# Substitutions in a nanobody against a 3'-5' exonuclease

Our target is a 3'-5' exonuclease from Chloroflexota: MTIPSTEPLKQNAIQTAARWIAEKPVYIDTETTGLDKTDEIVEISIVDFDGSLLYSSLVKPSKAIPAETSRIHGITNEMVASSQNWLVQWPTIRNYLYGRTIAAYNAPFDVRMMQQSHAAYKFPWRENFKVVDVLPLYSDYRGVWNPARGSMKYFKLEEAGASFQIALPNAHRSTADSLLTRAVLHAMAGQPY

Our starting nanobody, numbered sequentially like the target, is: QVQLVESGGGLVQPGGSLRLSCVASGFSFFTISYTFWGWFRQAPGKEREGLSLIRTYHGGVTSYSDSVKGRFTISRDNAKNTVYLQMNSLKPEDTAVYYCVAQDYDDGRFYDYWGQGTQVTVSS

A model of the two together, with the target as the first chain:
Amino acid sequence: MTIPSTEPLKQNAIQTAARWIAEKPVYIDTETTGLDKTDEIVEISIVDFDGSLLYSSLVKPSKAIPAETSRIHGITNEMVASSQNWLVQWPTIRNYLYGRTIAAYNAPFDVRMMQQSHAAYKFPWRENFKVVDVLPLYSDYRGVWNPARGSMKYFKLEEAGASFQIALPNAHRSTADSLLTRAVLHAMAGQPY
Amino acid sequence: QVQLVESGGGLVQPGGSLRLSCVASGFSFFTISYTFWGWFRQAPGKEREGLSLIRTYHGGVTSYSDSVKGRFTISRDNAKNTVYLQMNSLKPEDTAVYYCVAQDYDDGRFYDYWGQGTQVTVSS
Repeated sequence: MTIPSTEPLKQNAIQTAARWIAEKPVYIDTETTGLDKTDEIVEISIVDFDGSLLYSSLVKPSKAIPAETSRIHGITNEMVASSQNWLVQWPTIRNYLYGRTIAAYNAPFDVRMMQQSHAAYKFPWRENFKVVDVLPLYSDYRGVWNPARGSMKYFKLEEAGASFQIALPNAHRSTADSLLTRAVLHAMAGQPY
Repeated sequence: QVQLVESGGGLVQPGGSLRLSCVASGFSFFTISYTFWGWFRQAPGKEREGLSLIRTYHGGVTSYSDSVKGRFTISRDNAKNTVYLQMNSLKPEDTAVYYCVAQDYDDGRFYDYWGQGTQVTVSS
């Protein structure tokens, strides 16, 4: 089967990665009660453009964390019981995000979870953040074509990190993923992380 | 419901030109579109062949198979949710059913959509 070359996509991904890095973004990652339309954030981390940690907190959700979700990310109802809720934490979180380019791996998910966490407290979403997504960029960098589907393969964050042999210090769940997202973006651009 | 509809096929003489359109409906697109578009073709008795790609975010990037490079041009019109394939210098071996494909993701899920195809016949 003849397919188009993916090399132009890879070259564009390298150039785009360098451009996003030059914007000095913040990197976010969240853990949640689940994946559905009423699920909420239970952990958020914000890593600055230089890899320093700006914010990391557990969040007490308005509903219980299902046991199967806790088995996936390791955050239990007991762990969040004494944490502040999303509404209380939002002014601080917003202060770190405002005016910044926000980078994440599968970024629409994290943005939706922030919106749903607002909605849990009937708090309106009034933000217009500039958000960039490392997931489809890495997909273009890899250029793996699935001829049966006629589409590009997407990769989990862990797979992306492994492809560059990225080794990072141990960190909490969302902090580790935020640092890994930054490292993947930097690696695509051929820049240190 | 998401649908892709191709049009612009037909009968053309060798050396001629055609412009295919692929109109998407029911899609939800982000400001930074992550939609991936492609054109494929399949001639009778042959395997499906990928012709062209376009990734739509951050200025757009295109790619072409060797069999069509220099003759075919993929482009898009975001206002019309439409992707085009301009086909120049057509040859009898370009005779096939042409399909558009789109890959999008929304709500953390990935979706692949195919049109039903449009016939292109290059014959004297």

Every structure and binding effect here is predicted by computation, not measured in a laboratory.

## Round 1: F36I and G60T

If the binder undergoes F36I and G60T, its complex with the target is predicted to form more readily. In CDR1, F36 rests against target W145 and M152, while the smaller isoleucine only grazes L9 and M152. Binder L53 and R55 now reach target L9, so perhaps losing the ring lets the surfaces settle together. Position 60 makes no lasting contact, though we cannot exclude a contribution. This variant becomes the parent sequence.

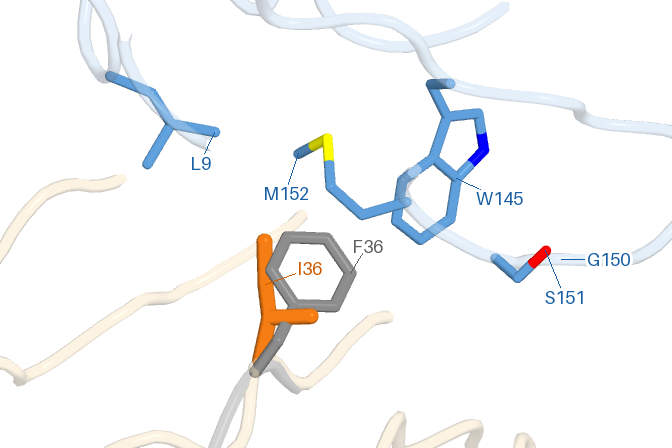
F36I near target L9, W145 and M152, with the old side chain gray, the new one orange and target residues blue. Only one of the repeated predictions is pictured each time, with dashes for its possible hydrogen bonds; the text goes by what most predictions agree on, which may be fewer bonds.

## Round 2: T62V and R109L

Benchmarked against the parent sequence, the T62V and R109L variant ranks far lower for predicted binding. Beforehand, binder T62 just brushes target P8, and binder R109 has no stable partner. The variant cannot be placed reliably on the target, so contacts don't explain the drop. We discard it.

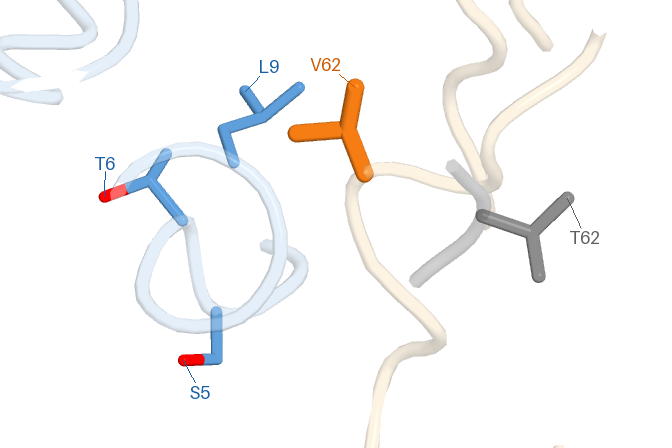
T62V, overlaid on the earlier design's pose, near target S5, T6 and L9.

## Round 3: T31S, H58Y and D112G

If the binder takes on T31S, H58Y and D112G, its engagement is expected to be enhanced. In CDR2, Y58 keeps the histidine's packing against target T16 and W20, extends to N12 and L137, and hydrogen bonds to D140. In CDR3, a weakly engaged aspartate gives way to G112, whose backbone bonds to that of target R149. Either could help, while S31 has no steady contact. All three enter the parent sequence.

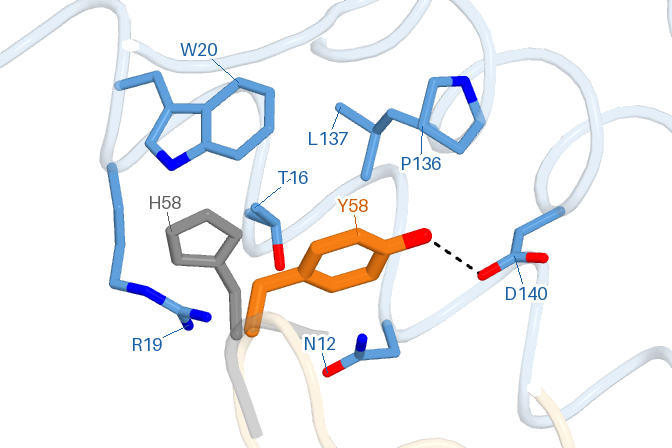
H58Y among target N12, T16, W20, L137 and D140.

## Round 4: F30G, Y58L and Q103L

If F30G, Y58L and Q103L are introduced, the computed verdict for binding is impairment. Glycine loses the contact with target P108, and L58 trades broad packing for a backbone hydrogen bond to target N12. L103 reaches target W145, but its side chain cannot bond to the M152 backbone as glutamine does. Any of these losses might matter, and we keep the parent sequence.

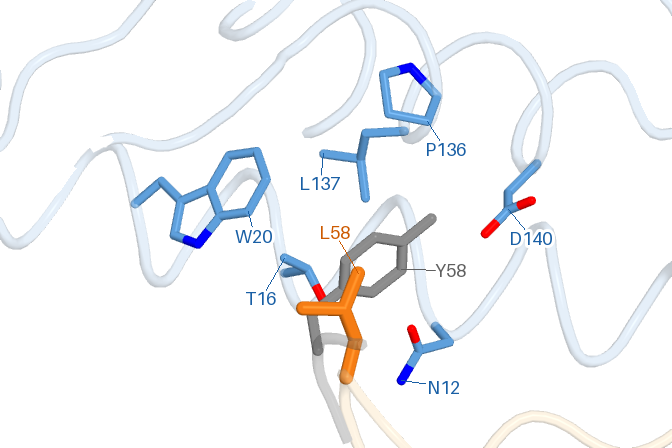
Y58L beside target N12, T16, W20 and L137.

## Round 5: V61Q and R109M

The V61Q and R109M variant may well bind less tightly than the parent sequence, according to the prediction. Binder V61 nestles against target P8, L9 and N12. Glutamine hydrogen bonds to N12 but abandons the nonpolar pair, plausibly a poor trade. M109, like the arginine, lies against target Y154. Neither substitution stays.

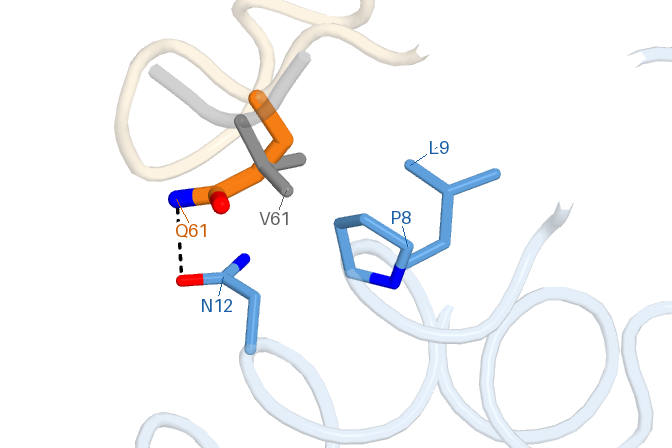
V61Q beside target P8, L9 and N12.

## Round 6: Y34R, Y57H and Q103L

With Y34R, Y57H and Q103L, the complex is predicted to form far less readily. R34 makes a salt bridge with target D133, but the tyrosine's packing on P136 goes, and binder Y105 stops packing against target P108 and D133. H57 loses target W20, and L103 again lacks the bond to target M152. The salt bridge apparently cannot compensate, so we move on without them.

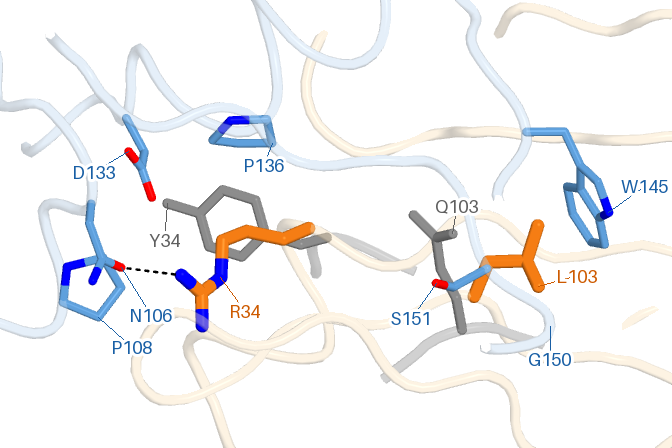
Y34R and Q103L with target P108, D133, P136 and W145.

## Round 7: V61F, Y105K and G108S

Against the parent sequence, the V61F, Y105K and G108S variant ranks far lower for modelled binding. Consider what Y105 does in CDR3: it hydrogen bonds to target N106 and D133 and lies against P108, L135 and P136. Lysine keeps only N106 and L135, while adding Y154. Meanwhile, F61 loses target P8 and L9, and S108 loses glycine's backbone bond to target N106. We keep none of them.

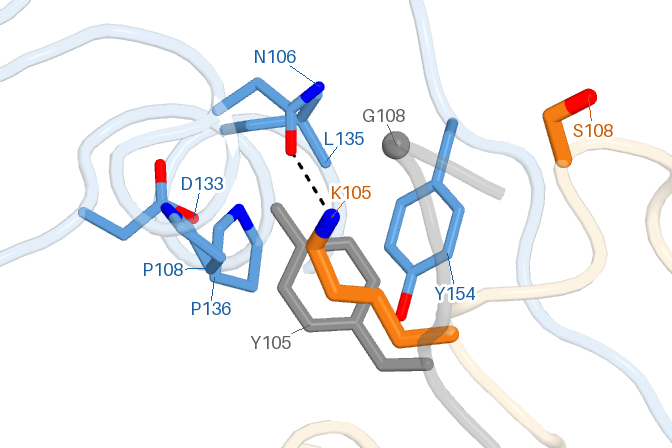
Y105K and G108S near target N106, D133, L135 and Y154.

## Round 8: Y58I and R109I

If the binder takes on Y58I and R109I, its predicted engagement is roughly preserved. I58 still covers target T16, W20 and L137, without the bond to D140, and I109 still meets target Y154. This suggests that packing at binder position 58 matters more than the hydroxyl. The parent sequence stands.

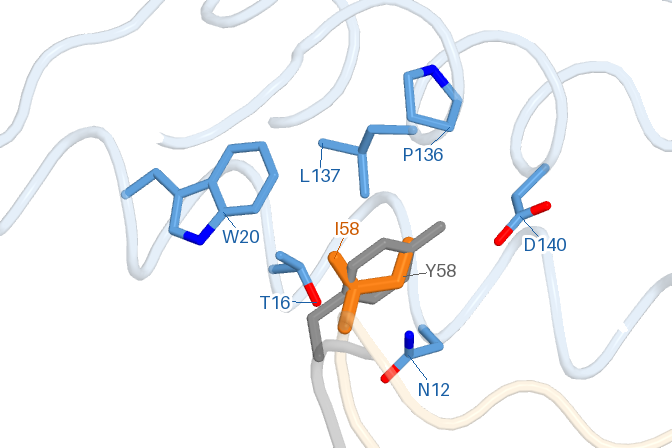
Y58I among target T16, W20, L137 and D140.

## Round 9: I32V, R109G and G112N

Introduce I32V, R109G and G112N, and the predicted verdict is impaired binding. G109 has no side chain to lay against target Y154. N112 hydrogen bonds to the backbone of target R149 and G150, replacing glycine's backbone-to-backbone link, which may suit this loop better. Binder position 32 has no steady partner either way. We set the variant aside.

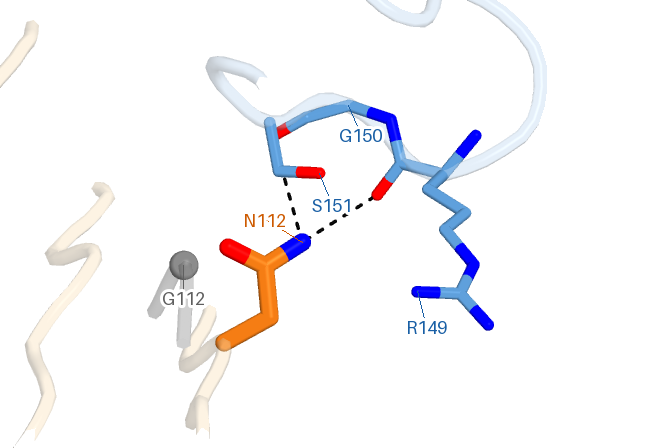
G112N beside target R149, G150 and S151.

## Round 10: Q103F, G108L and R109L

Taken as a whole, the Q103F, G108L and R109L variant is expected to bind far less tightly than the parent sequence. F103 touches target W145, G150 and S151 but forfeits the bond to M152. L108 loses the backbone bond to target N106, and L109 leaves target Y154. Hydrophobic bulk seems a poor replacement for these CDR3 interactions, and we drop it.

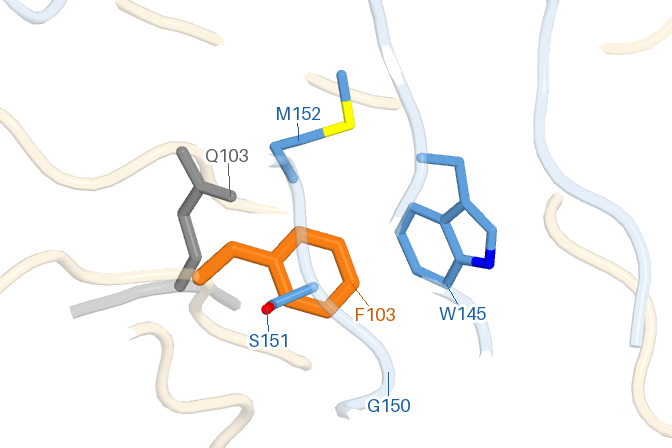
Q103F with target W145, G150, S151 and M152.

## Round 11: I36K, D107R and G108A

If the binder undergoes I36K, D107R and G108A, the modelled complex forms far less readily. K36 gains a salt bridge with target D140 but loses L9. R107 brings a positive charge close to target R112, where repulsion is likely, and even the small A108 loses the bond to target N106. The parent sequence is unchanged.

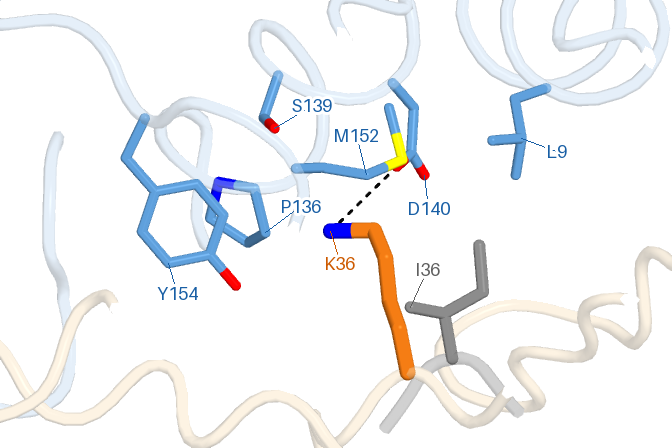
I36K near target L9, D140 and M152.

## Round 12: V61I and F110I

Compared with the parent sequence, the V61I and F110I variant ranks lower for computed binding. I61 retains valine's partners. Binder F110, however, spans target L135, P136, S139 and M152 through Y154, whereas isoleucine keeps only Y154 and adds a backbone bond to R149. Binder Y105 also lets go of target P108 and D133, so the cost may be spread across CDR3. We adopt neither substitution.

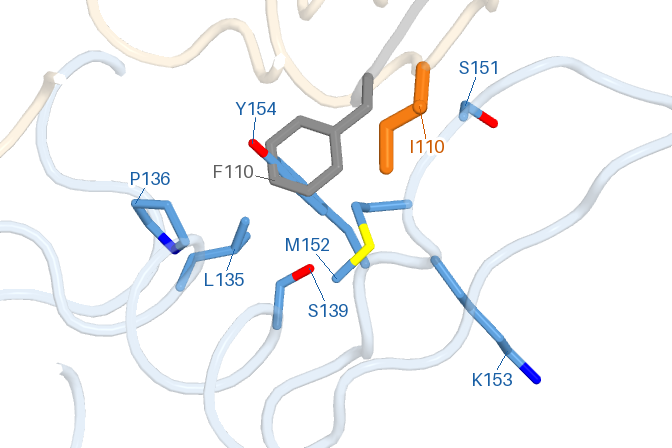
F110I among target L135, P136, S139, M152 and Y154.

## Round 13: V61M, Q103H and Y105Q

With V61M, Q103H and Y105Q, engagement is predicted to be greatly impaired. M61 touches only target N12, H103 lacks the bond to target M152, and Q105 retains only the bond to target N106. Glutamine can apparently imitate some of tyrosine's polar role, but not its packing. Nothing carries forward.

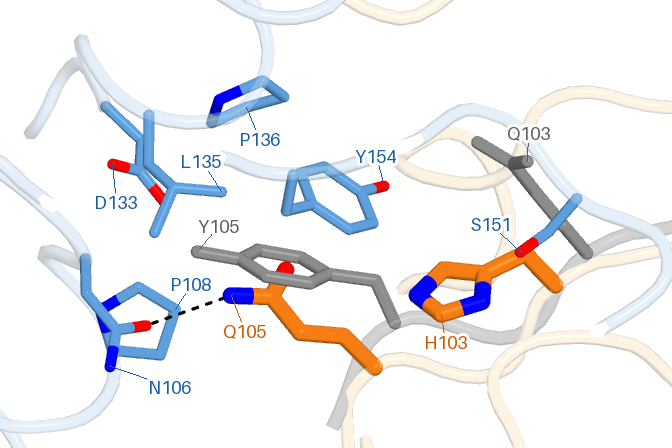
Y105Q and Q103H with target N106, D133, S151 and Y154.

## Round 14: Y34K and Q103L

If Y34K and Q103L are introduced, the modelled verdict for binding is impairment. Binder Y34 sits against target D133 and P136, while lysine merely skims P108 and D133, with no salt bridge. L103 once more exchanges the bond to target M152 for contact with W145. We cannot separate the two effects, and we retain the parent sequence.

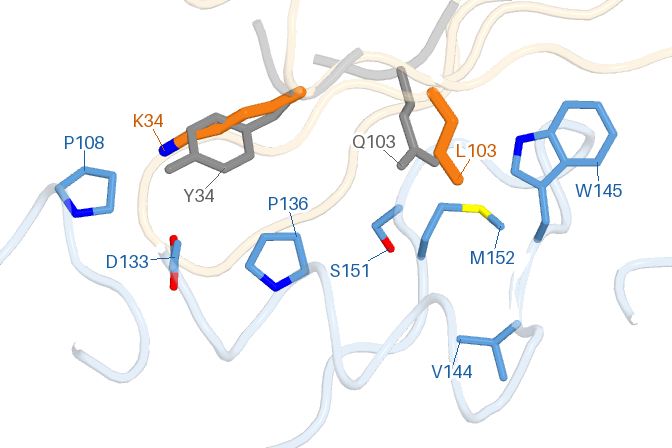
Y34K and Q103L near target D133, P136, W145 and M152.

## Round 15: I36R, R55L and Y105F

The I36R, R55L and Y105F variant is predicted to bind far less tightly than the parent sequence. R36 forms a salt bridge with target D140, but R55L removes the existing one. F105, lacking the hydroxyl, loses the bonds to target N106 and D133 and touches only L135. Those bonds may be what holds the ring in place. We leave this variant behind.

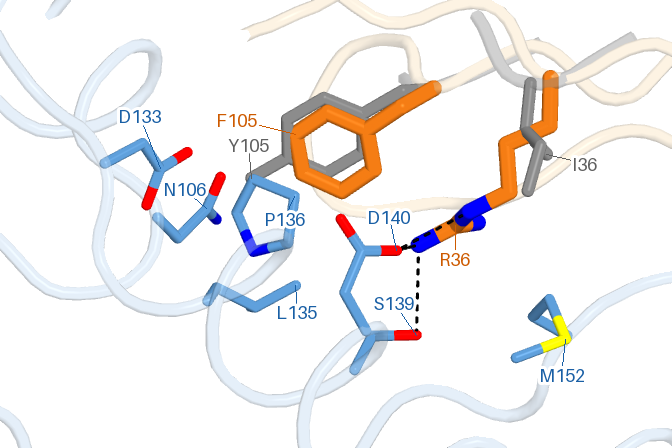
Y105F and I36R with target N106, D133, L135 and D140.

## Round 16: Y58F and F110V

If the binder undergoes Y58F and F110V, the complex is expected to form about as readily. F58 spreads across target T16, W20, P136, L137 and D140. V110 loses most of the ring's packing, keeping target Y154 and adding a backbone bond to R149. So a smaller residue at 110 can be tolerated, perhaps because F58 compensates. The parent sequence remains.

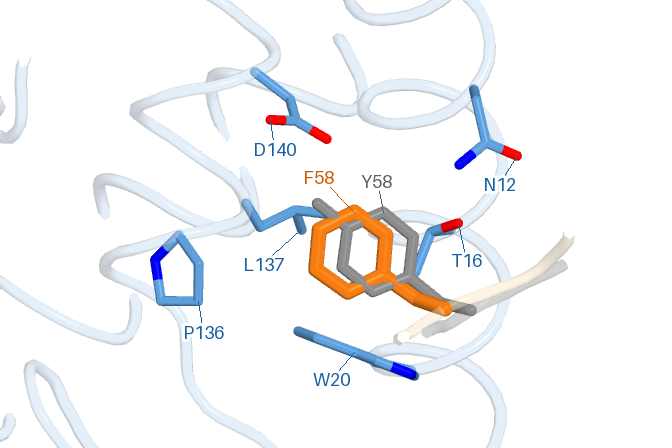
Y58F among target T16, W20, P136, L137 and D140.

## Round 17: S28T and D106V

Benchmarked against the parent sequence, the S28T and D106V variant ranks higher for predicted binding. Neither position, in CDR1 and CDR3 respectively, holds a lasting target contact before or after, so contacts don't explain the gain. We keep both.

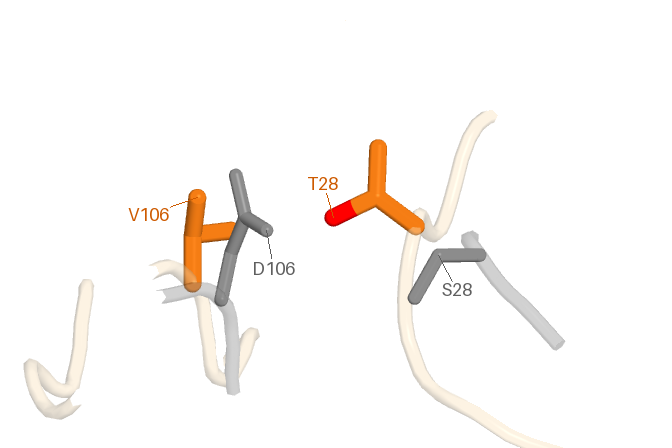
S28T and D106V, with no target residue close enough to draw.

## The resulting design

The best design combines S28T, T31S, F36I, H58Y, G60T, D106V and D112G. Its predicted binding is far better than at the start, and its interface is modelled with confidence.

Here is its sequence: QVQLVESGGGLVQPGGSLRLSCVASGFTFFSISYTIWGWFRQAPGKEREGLSLIRTYYGTVTSYSDSVKGRFTISRDNAKNTVYLQMNSLKPEDTAVYYCVAQDYVDGRFYGYWGQGTQVTVSS

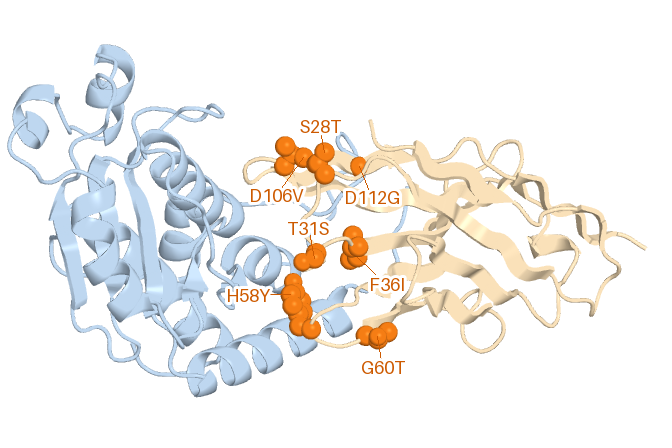
The final complex, with the target pale blue, the binder pale orange and side chains that differ from the start as orange spheres.

## What this target wants

Because substitutions always come in groups here, these preferences are inferences. Around target N106, P108 and D133 through P136, the predictions favor tyrosines at binder positions 34 and 105, the latter supplying both packing and hydrogen bonds, and glycine at 108. Along the target loop from R149 to Y154, they favor binder Q103 and G112 for bonds to the backbone, with F110 offering broad, though not indispensable, packing.

Against the target helix running from P8 to W20, they favor compact nonpolar residues, binder I36 and V61, and an aromatic residue or isoleucine at 58. Binder R55 and D107 complement the charges of target D140 and R112, while framework residues hold the target's N-terminus.

The predictions disfavor variants that trade the hydrogen bonds of binder Q103 or Y105 away, enlarge positions 61 or 108, or put positive charge at 34, 36 or 107, even when a new salt bridge appears.